# Editing a helical minibinder against Haliotis perlucin-like protein

The binder covered a patch of the perlucin-like protein from Haliotis that centred on one helix, where aromatic, aliphatic and positively charged side chains lay close together. A strand and nearby loops formed the edges of the site.

Target sequence: MSTAMAPHQVLTLMVVGVCMFMQVQGDRCPLGFVRYKTSCYWFSTTKGSFSEARSMCRYLRSDLAKVTSKDEDDFIRHFALVRGKAEAYYLGGTDLRLEGRWMWEGEETQMPYTNWGSGQPNGRNKQNCIDIRKSVQNYKWNDIECHGIYNFICECSVLK

Starting binder, 64 residues: MSEQDEEELKELRPFLRMLEASDDDSEQMRELQREARDVIEDLEDKQRFGPGASATAFRRRAAA

The two are predicted to dock like this:
């Protein structure tokens, strides 16, 4: 720029520049999280009920994982097979609002993508949470009671 | 080797190739690749030698 600029124009350009730089810096994950594309995942080393798992994820500035595509599902399942070894991991979906209608927490619509294991979900109104479980076709989805004590997966966006 | 093990092996081979094709050159990615390779080798050894007698598992236990 070869012309003098007003102070607000300089500030505007600086704000845009910072945003672009922050987007480039957003390629990292918090310590202990593993990156896949634009998301970071923590496969917990501790166990808890669904509500305890949700609270721990939020403490880590994340949420229980939402699996919204086959690509994401494949990564999570295969990572669990390679490194996980937990019997089961909670995800962030429930049918607590309406039995049989599974929704991710914070969303108002039914899940568009699912990968239920064969014969799942098979619980009645007692099994309102989702886990992935090694014994269910190598970590396909299973419905489970929300008070069960299992590992869990937290997800956040890559830091920007 | 069980039906579940065969399906695991069938799924993990393309997973490892996806990891190897990634531009991610981090230590985290290299360690995940090694872990995936180790799991695949253990399953392949089960296929060859049967359950409980893996040459790869024996070598790994001896090295630890």
């Amino acid at each position: 720029m070869s012309t003098a600029m007003a102070p607000h124009q300089v500030l505007t350009l600086m704000v845009v520049g910072v945003c672009m730089f922050m987007q480039v810096q957003g390629d990292r994950c918090p310590l202990g999280f593993v990156r896949y594309k634009t998301s970071c995942y923590w496969f917990s080393t501790t166990k808890g009920s669904f509500s305890e798992a949700r609270s721990m994820c939020r403490y880590l500035r994340s949420d229980l994982a939402k699996v919204t595509s086959k690509d994401e599902d494949d990564f999570i399942r295969h990572f669990a097979l390679v490194r996980g070894k937990a019997e089961a991991y909670y995800l962030g979906g429930t049918d607590l609002r309406l039995e049989g209608r599974w929704m991710w927490e914070g969303e108002e619509t039914q899940m568009p993508y699912t990968n239920w294991g064969s014969g799942q979900p098979n619980g009645r109104n007692k099994q309102n949470c989702i886990d992935i479980r090694k014994s269910v076709q190598n970590y396909k989805w299973n419905d489970i009671e929300c008070h069960g004590i299992y590992n869990f997966i937290c997800e956040c966006s890559v830091l920007k | 080797m069980s039906e579940q093990d065969e399906e695991e092996l069938k799924e993990l081979r393309p997973f490892l190739r996806m990891l190897e094709a990634s531009d991610d050159d981090s230590e985290q990615m290299r360690e995940l690749q090694r872990e995936a390779r180790d799991v695949i080798e253990d399953l392949e050894d089960k296929q060859r030698f049967g359950p409980g007698a893996s040459a790869t598992a024996f070598r790994r236990r001896a090295a630890a």

Every structure here, and the effect of every edit, came from prediction rather than measurement. Each round made one edit to the running best and was compared with it.

In the starting model, the binder's first helix placed Leu12 and Phe15 against the target helix, with Gln4, Glu8 and Glu11 making polar contacts and Met18 resting on target Tyr36. Its second helix met the target through Gln28, Leu32, Glu35 and Ala36.

## Round 1: Glu7Gln

Glu7Gln left predicted affinity about the same and was not kept. On the binder's first helix, Glu7 had only grazed target Asn138, and the glutamine found no lasting partner. Elsewhere, binder Gln28 lost its contact with target Val34. The negative charge at this peripheral position seemed to contribute little.

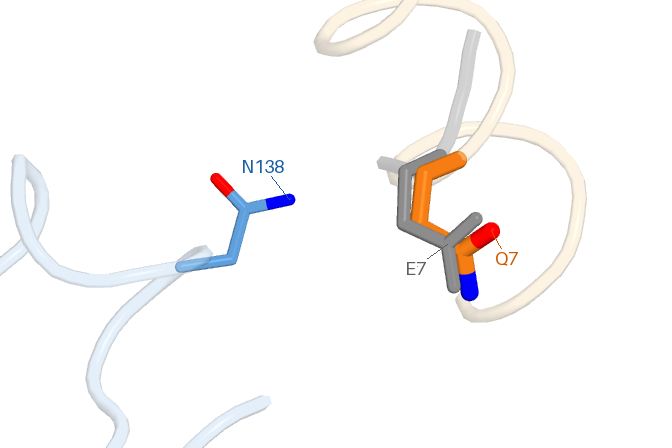
Glu7Gln beside target Asn138, with the old side chain in gray, the new one in orange and the target in blue. In every panel, a dashed line is a polar contact in that particular model; some don't hold up in repeat predictions, and the text doesn't count them.

## Round 2: Phe15Met

With Phe15Met, predicted affinity fell sharply. The phenylalanine, on the first helix, had nestled against target Phe75, His78 and Val82, whereas the variant could not be placed reliably on the target. Methionine is also hydrophobic, but its flexible chain probably made a poor substitute for a broad, rigid ring.

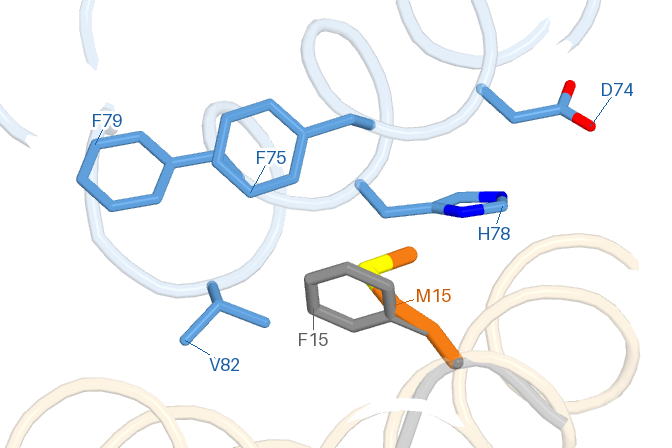
Phe15Met laid onto the earlier design's pose, with target Asp74, Phe75, His78, Phe79 and Val82.

## Round 3: Glu11Thr

Glu11Thr underperformed the running best in silico by a wide margin. From the first helix, Glu11 had formed a salt bridge with target Arg77 and a hydrogen bond to target His78. The variant's position was uncertain, but threonine, being short and uncharged, was unlikely to reproduce that pair of interactions.

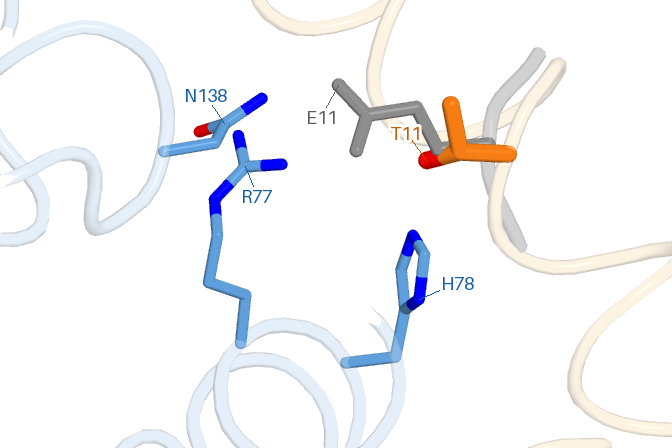
Glu11Thr with target Arg77, His78 and Asn138.

## Round 4: Leu32Trp

Leu32Trp brought a large fall in predicted affinity. Leu32, on the second helix, had rested against target Phe79, and no dependable arrangement of the complex emerged with tryptophan. Since both side chains are hydrophobic, the likelier problem was fitting a bulky double ring into a space that had suited leucine.

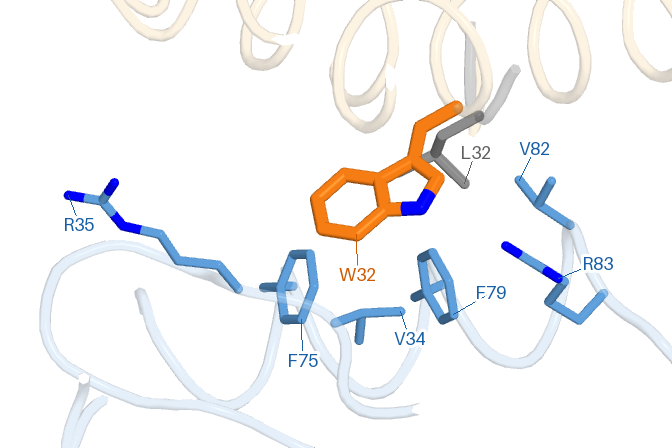
Leu32Trp among target Val34, Arg35, Phe75, Phe79, Val82 and Arg83.

## Round 5: Glu11Tyr

Predicted affinity dropped steeply with Glu11Tyr. The edit removed the carboxylate that had engaged target Arg77 and His78, and the binder's placement became unclear. Tyrosine has ample reach and can form hydrogen bonds, which suggested that those properties could not stand in for the negative charge.

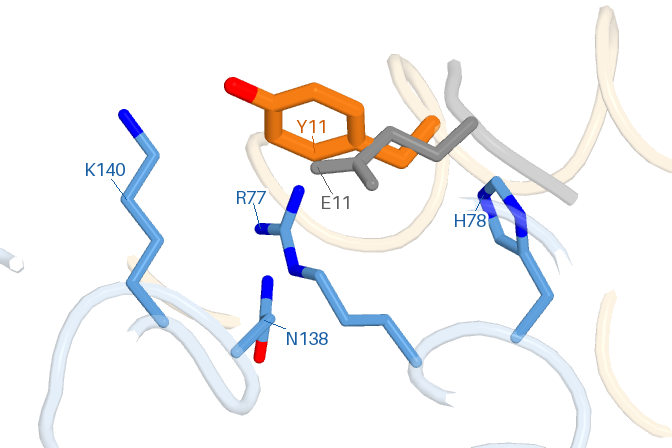
Glu11Tyr with target Arg77, His78, Asn138 and Lys140.

## Round 6: Val39Phe

Val39Phe performed on a par with the running best in silico and was not carried forward. Val39, on the second helix, had brushed target Leu81 and Val82. The larger phenylalanine made fuller contact with Val82, but binder Phe15 lost its own contact with that residue, and binder Gln4 lost a hydrogen bond to the backbone of target Lys134. The gain and the losses may have cancelled out.

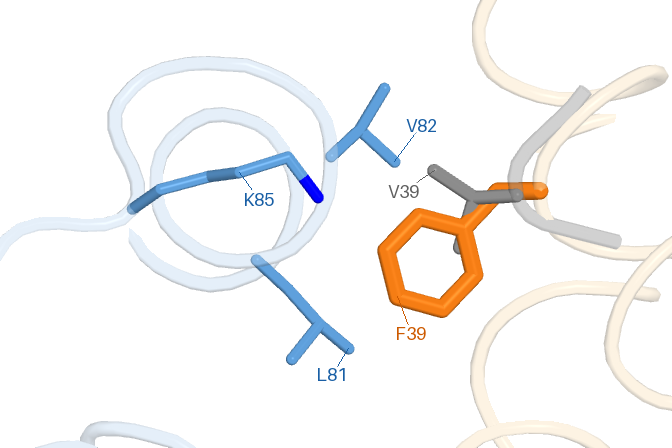
Val39Phe near target Leu81, Val82 and Lys85.

## Round 7: Glu8Arg

Glu8Arg lowered predicted affinity. On the first helix, Glu8 had lain against target Leu81 and formed a salt bridge with target Lys134. The variant gave no trustworthy picture of its contacts. Arginine would have put a long, positive side chain near that lysine, so repulsion, crowding or both could have been responsible.

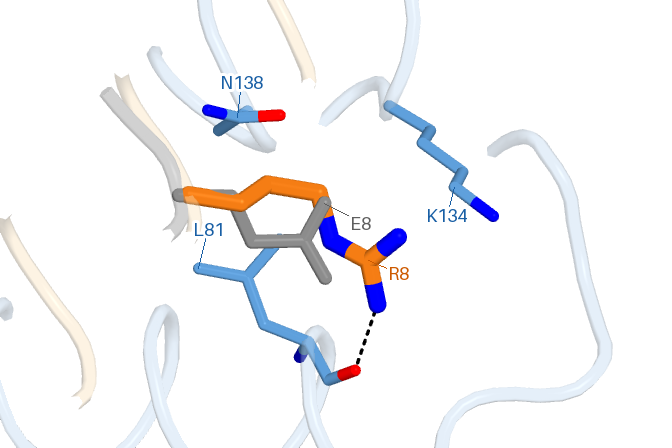
Glu8Arg with target Leu81, Lys134 and Asn138.

## Round 8: Glu35Tyr

The Glu35Tyr variant underperformed in silico, leaving the starting design as the running best. Glu35 had linked the second helix to target Arg83 through a salt bridge, and with tyrosine the binding geometry was unresolved. An aromatic ring can stack against arginine, but here it apparently did not make up for the lost charge pair.

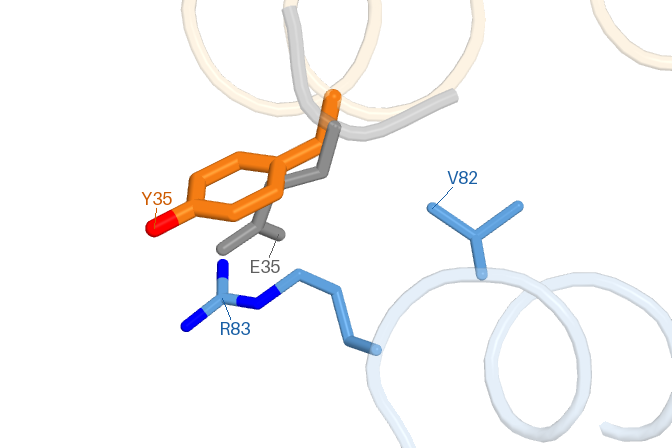
Glu35Tyr beside target Val82 and Arg83.

## Round 9: Glu8Ala

With Glu8Ala, predicted affinity rose sharply, and the variant became the running best. Alanine gave up the salt bridge to target Lys134 and the close contact with Leu81, and only skimmed target Leu81 and Asn138. Binder Val39 gained a contact with target Val82. Meanwhile, binder Gln4 lost its side-chain hydrogen bonds to target Asn138 and the Lys134 backbone, and binder Gln28 came away from target Val34.

These contacts, mostly losses, did not explain so large a gain. Alanine favors helix formation, and its small size may have let the helix sit more comfortably against the target, an inference that also fitted the poorer result with arginine.

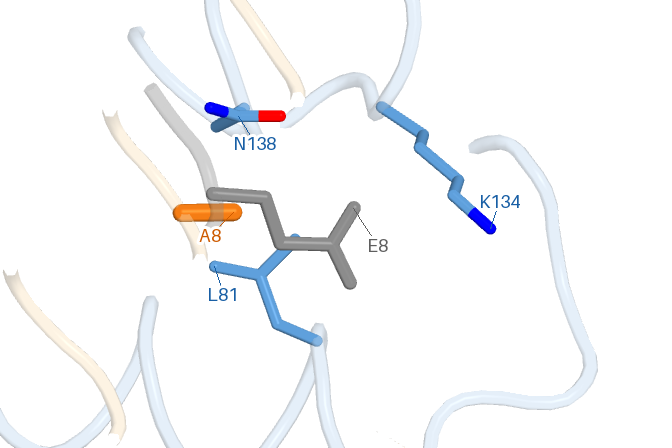
Glu8Ala with target Leu81, Lys134 and Asn138.

## Round 10: Glu11Leu

Glu11Leu, made on the design carrying Ala8, fell far short of it in silico. There, Glu11 had leaned on target His78 as well as hydrogen bonding to it and pairing with target Arg77. Leucine could in principle have supplied the nonpolar contact, but neither polar interaction, and the variant had no well-defined placement. As with threonine and tyrosine, the missing carboxylate was the probable cause.

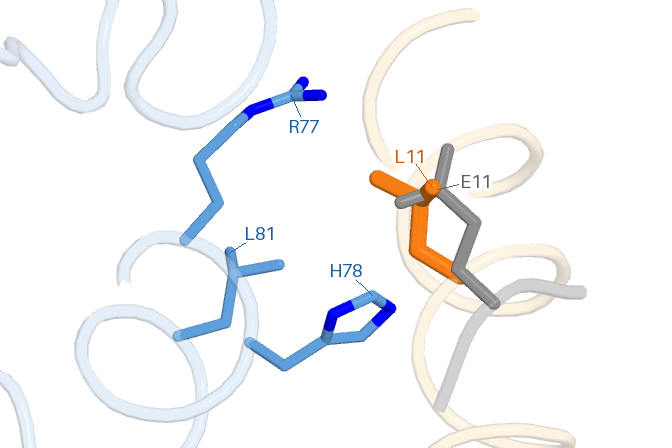
Glu11Leu with target Arg77, His78 and Leu81.

## Round 11: Phe15Ser

A steep fall in predicted affinity followed Phe15Ser. In the running best, the ring had touched target Phe75, His78, Phe79 and Val82. The serine variant could not be positioned with confidence, and so small and polar a side chain would presumably have left this largely hydrophobic patch uncovered.

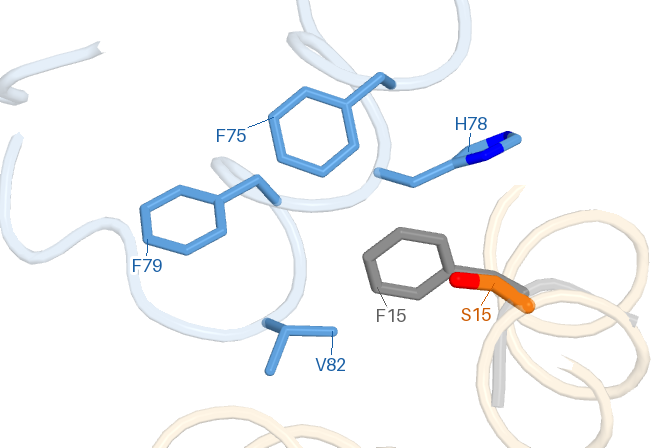
Phe15Ser superimposed on the earlier design's pose, with target Phe75, His78, Phe79 and Val82.

## Round 12: Gln4Leu

Gln4Leu made no clear difference to predicted affinity, so glutamine stayed. Near the start of the first helix, Gln4 had rested on target Gln137 and hydrogen bonded to its backbone. Leucine lost that bond and instead lay along target Ser135, Gln137 and Asn138, while the hydrogen bond from the binder's backbone to Asn138 persisted. This loop appeared to accept nonpolar contact in exchange for a side-chain hydrogen bond.

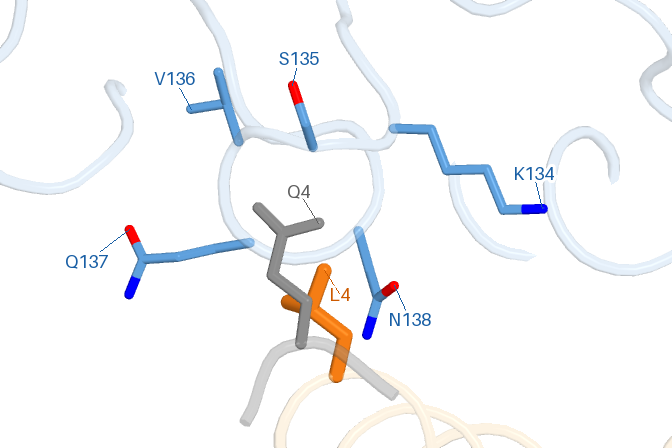
Gln4Leu alongside target Lys134, Ser135, Val136, Gln137 and Asn138.

## Round 13: Glu35Asp

Glu35Asp outperformed the running best in silico and was carried forward together with Glu8Ala. Like glutamate, aspartate lay against target Arg83 and formed a salt bridge with it, although binder Val39 lost its contact with target Val82. The contacts alone did not account for the improvement. With one methylene fewer, aspartate may have held the same charge pair at a smaller cost in flexibility, whereas tyrosine had removed the charge altogether.

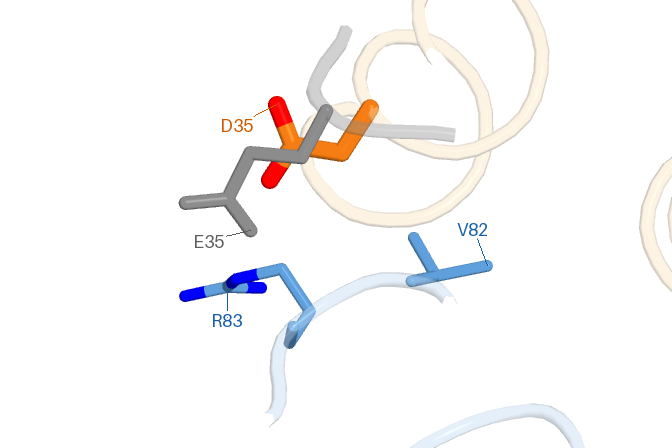
Glu35Asp beside target Val82 and Arg83.

## Round 14: Ala36Asp

Predicted affinity fell heavily with Ala36Asp. Ala36, on the second helix, had set its methyl group against target Val82, and aspartate still contacted the same residue. The likely penalty came from pressing a larger, charged group onto a hydrophobic side chain, where it would shed water without gaining a polar partner.

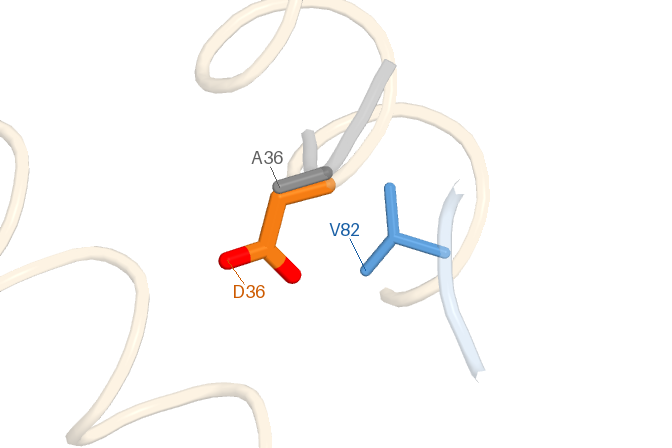
Ala36Asp next to target Val82.

## Round 15: Phe15Gln

Phe15Gln greatly underperformed in silico. In the design carrying Ala8 and Asp35, Phe15 had sat against target Phe75, His78 and Val82, but the glutamine variant yielded no reliable complex. Glutamine reaches further than serine, yet its polar amide was probably a poor match for a surface that even methionine had not suited.

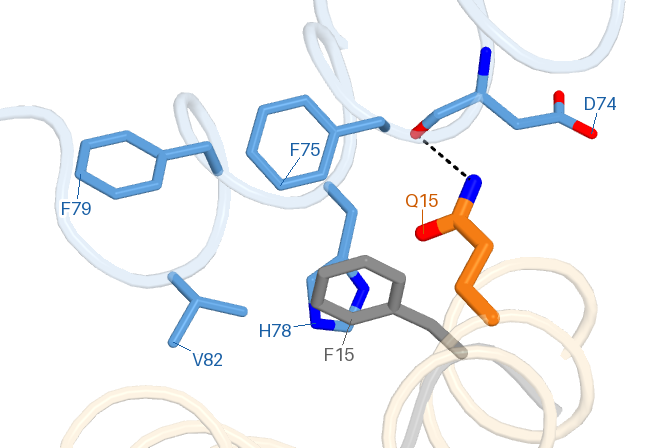
Phe15Gln with target Asp74, Phe75, His78, Phe79 and Val82.

## Round 16: Phe15Ser

Phe15Ser, now tried with Asp35 in place, again caused a large drop in predicted affinity. It removed the ring that had covered target Phe75, His78 and Val82, and the binder's position was once more in doubt. The edit on the second helix had apparently not relieved the dependence on phenylalanine.

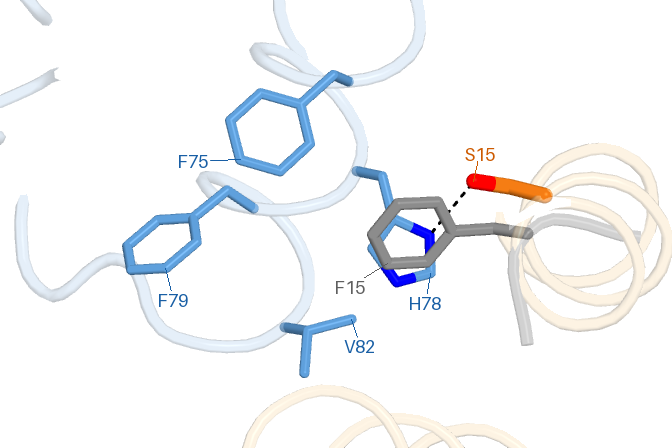
Phe15Ser with target Phe75, His78, Phe79 and Val82.

## The design with Glu8Ala and Glu35Asp

The best design overall carried Glu8Ala and Glu35Asp. It far outperformed the starting binder in silico, and its interface was predicted with confidence.

Final binder: MSEQDEEALKELRPFLRMLEASDDDSEQMRELQRDARDVIEDLEDKQRFGPGASATAFRRRAAA

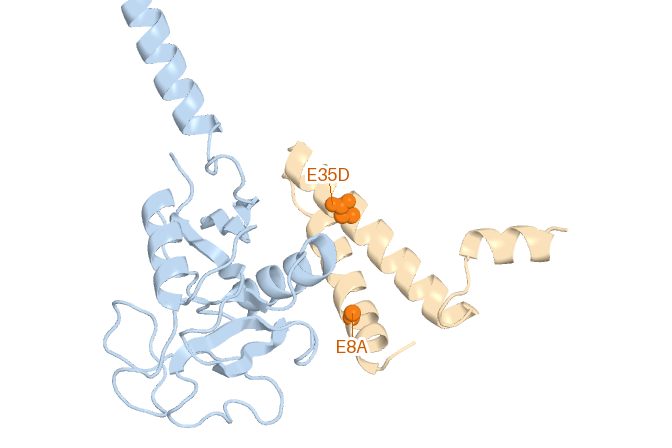
The whole final complex, with the target in pale blue, the binder in pale orange and the side chains changed by Glu8Ala and Glu35Asp as orange spheres.

The predictions favored a hydrophobic centre flanked by acidic side chains. At the centre, binder Phe15 covered target Phe75, His78 and Val82, and did far better than methionine, glutamine or serine. Binder Leu32, against target Phe79, Val82 and Arg83, and binder Ala36, against Val82, supplied medium and small nonpolar side chains. Binder Leu12 and Met18 also contributed contacts, but were never varied.

On the flanks, the predictions favored a carboxylate for each of two target arginines: binder Glu11 for Arg77 and its neighbour His78, and an acid at binder position 35, preferably aspartate, for Arg83. At binder position 8 they preferred a small alanine, even at the price of a salt bridge. Positions 4, 7 and 39 each tolerated the one edit tried. The changes to avoid, as modelled, were removing the ring at 15, neutralizing 11 or 35, and introducing tryptophan's bulk at 32, arginine at 8 or a negative charge at 36.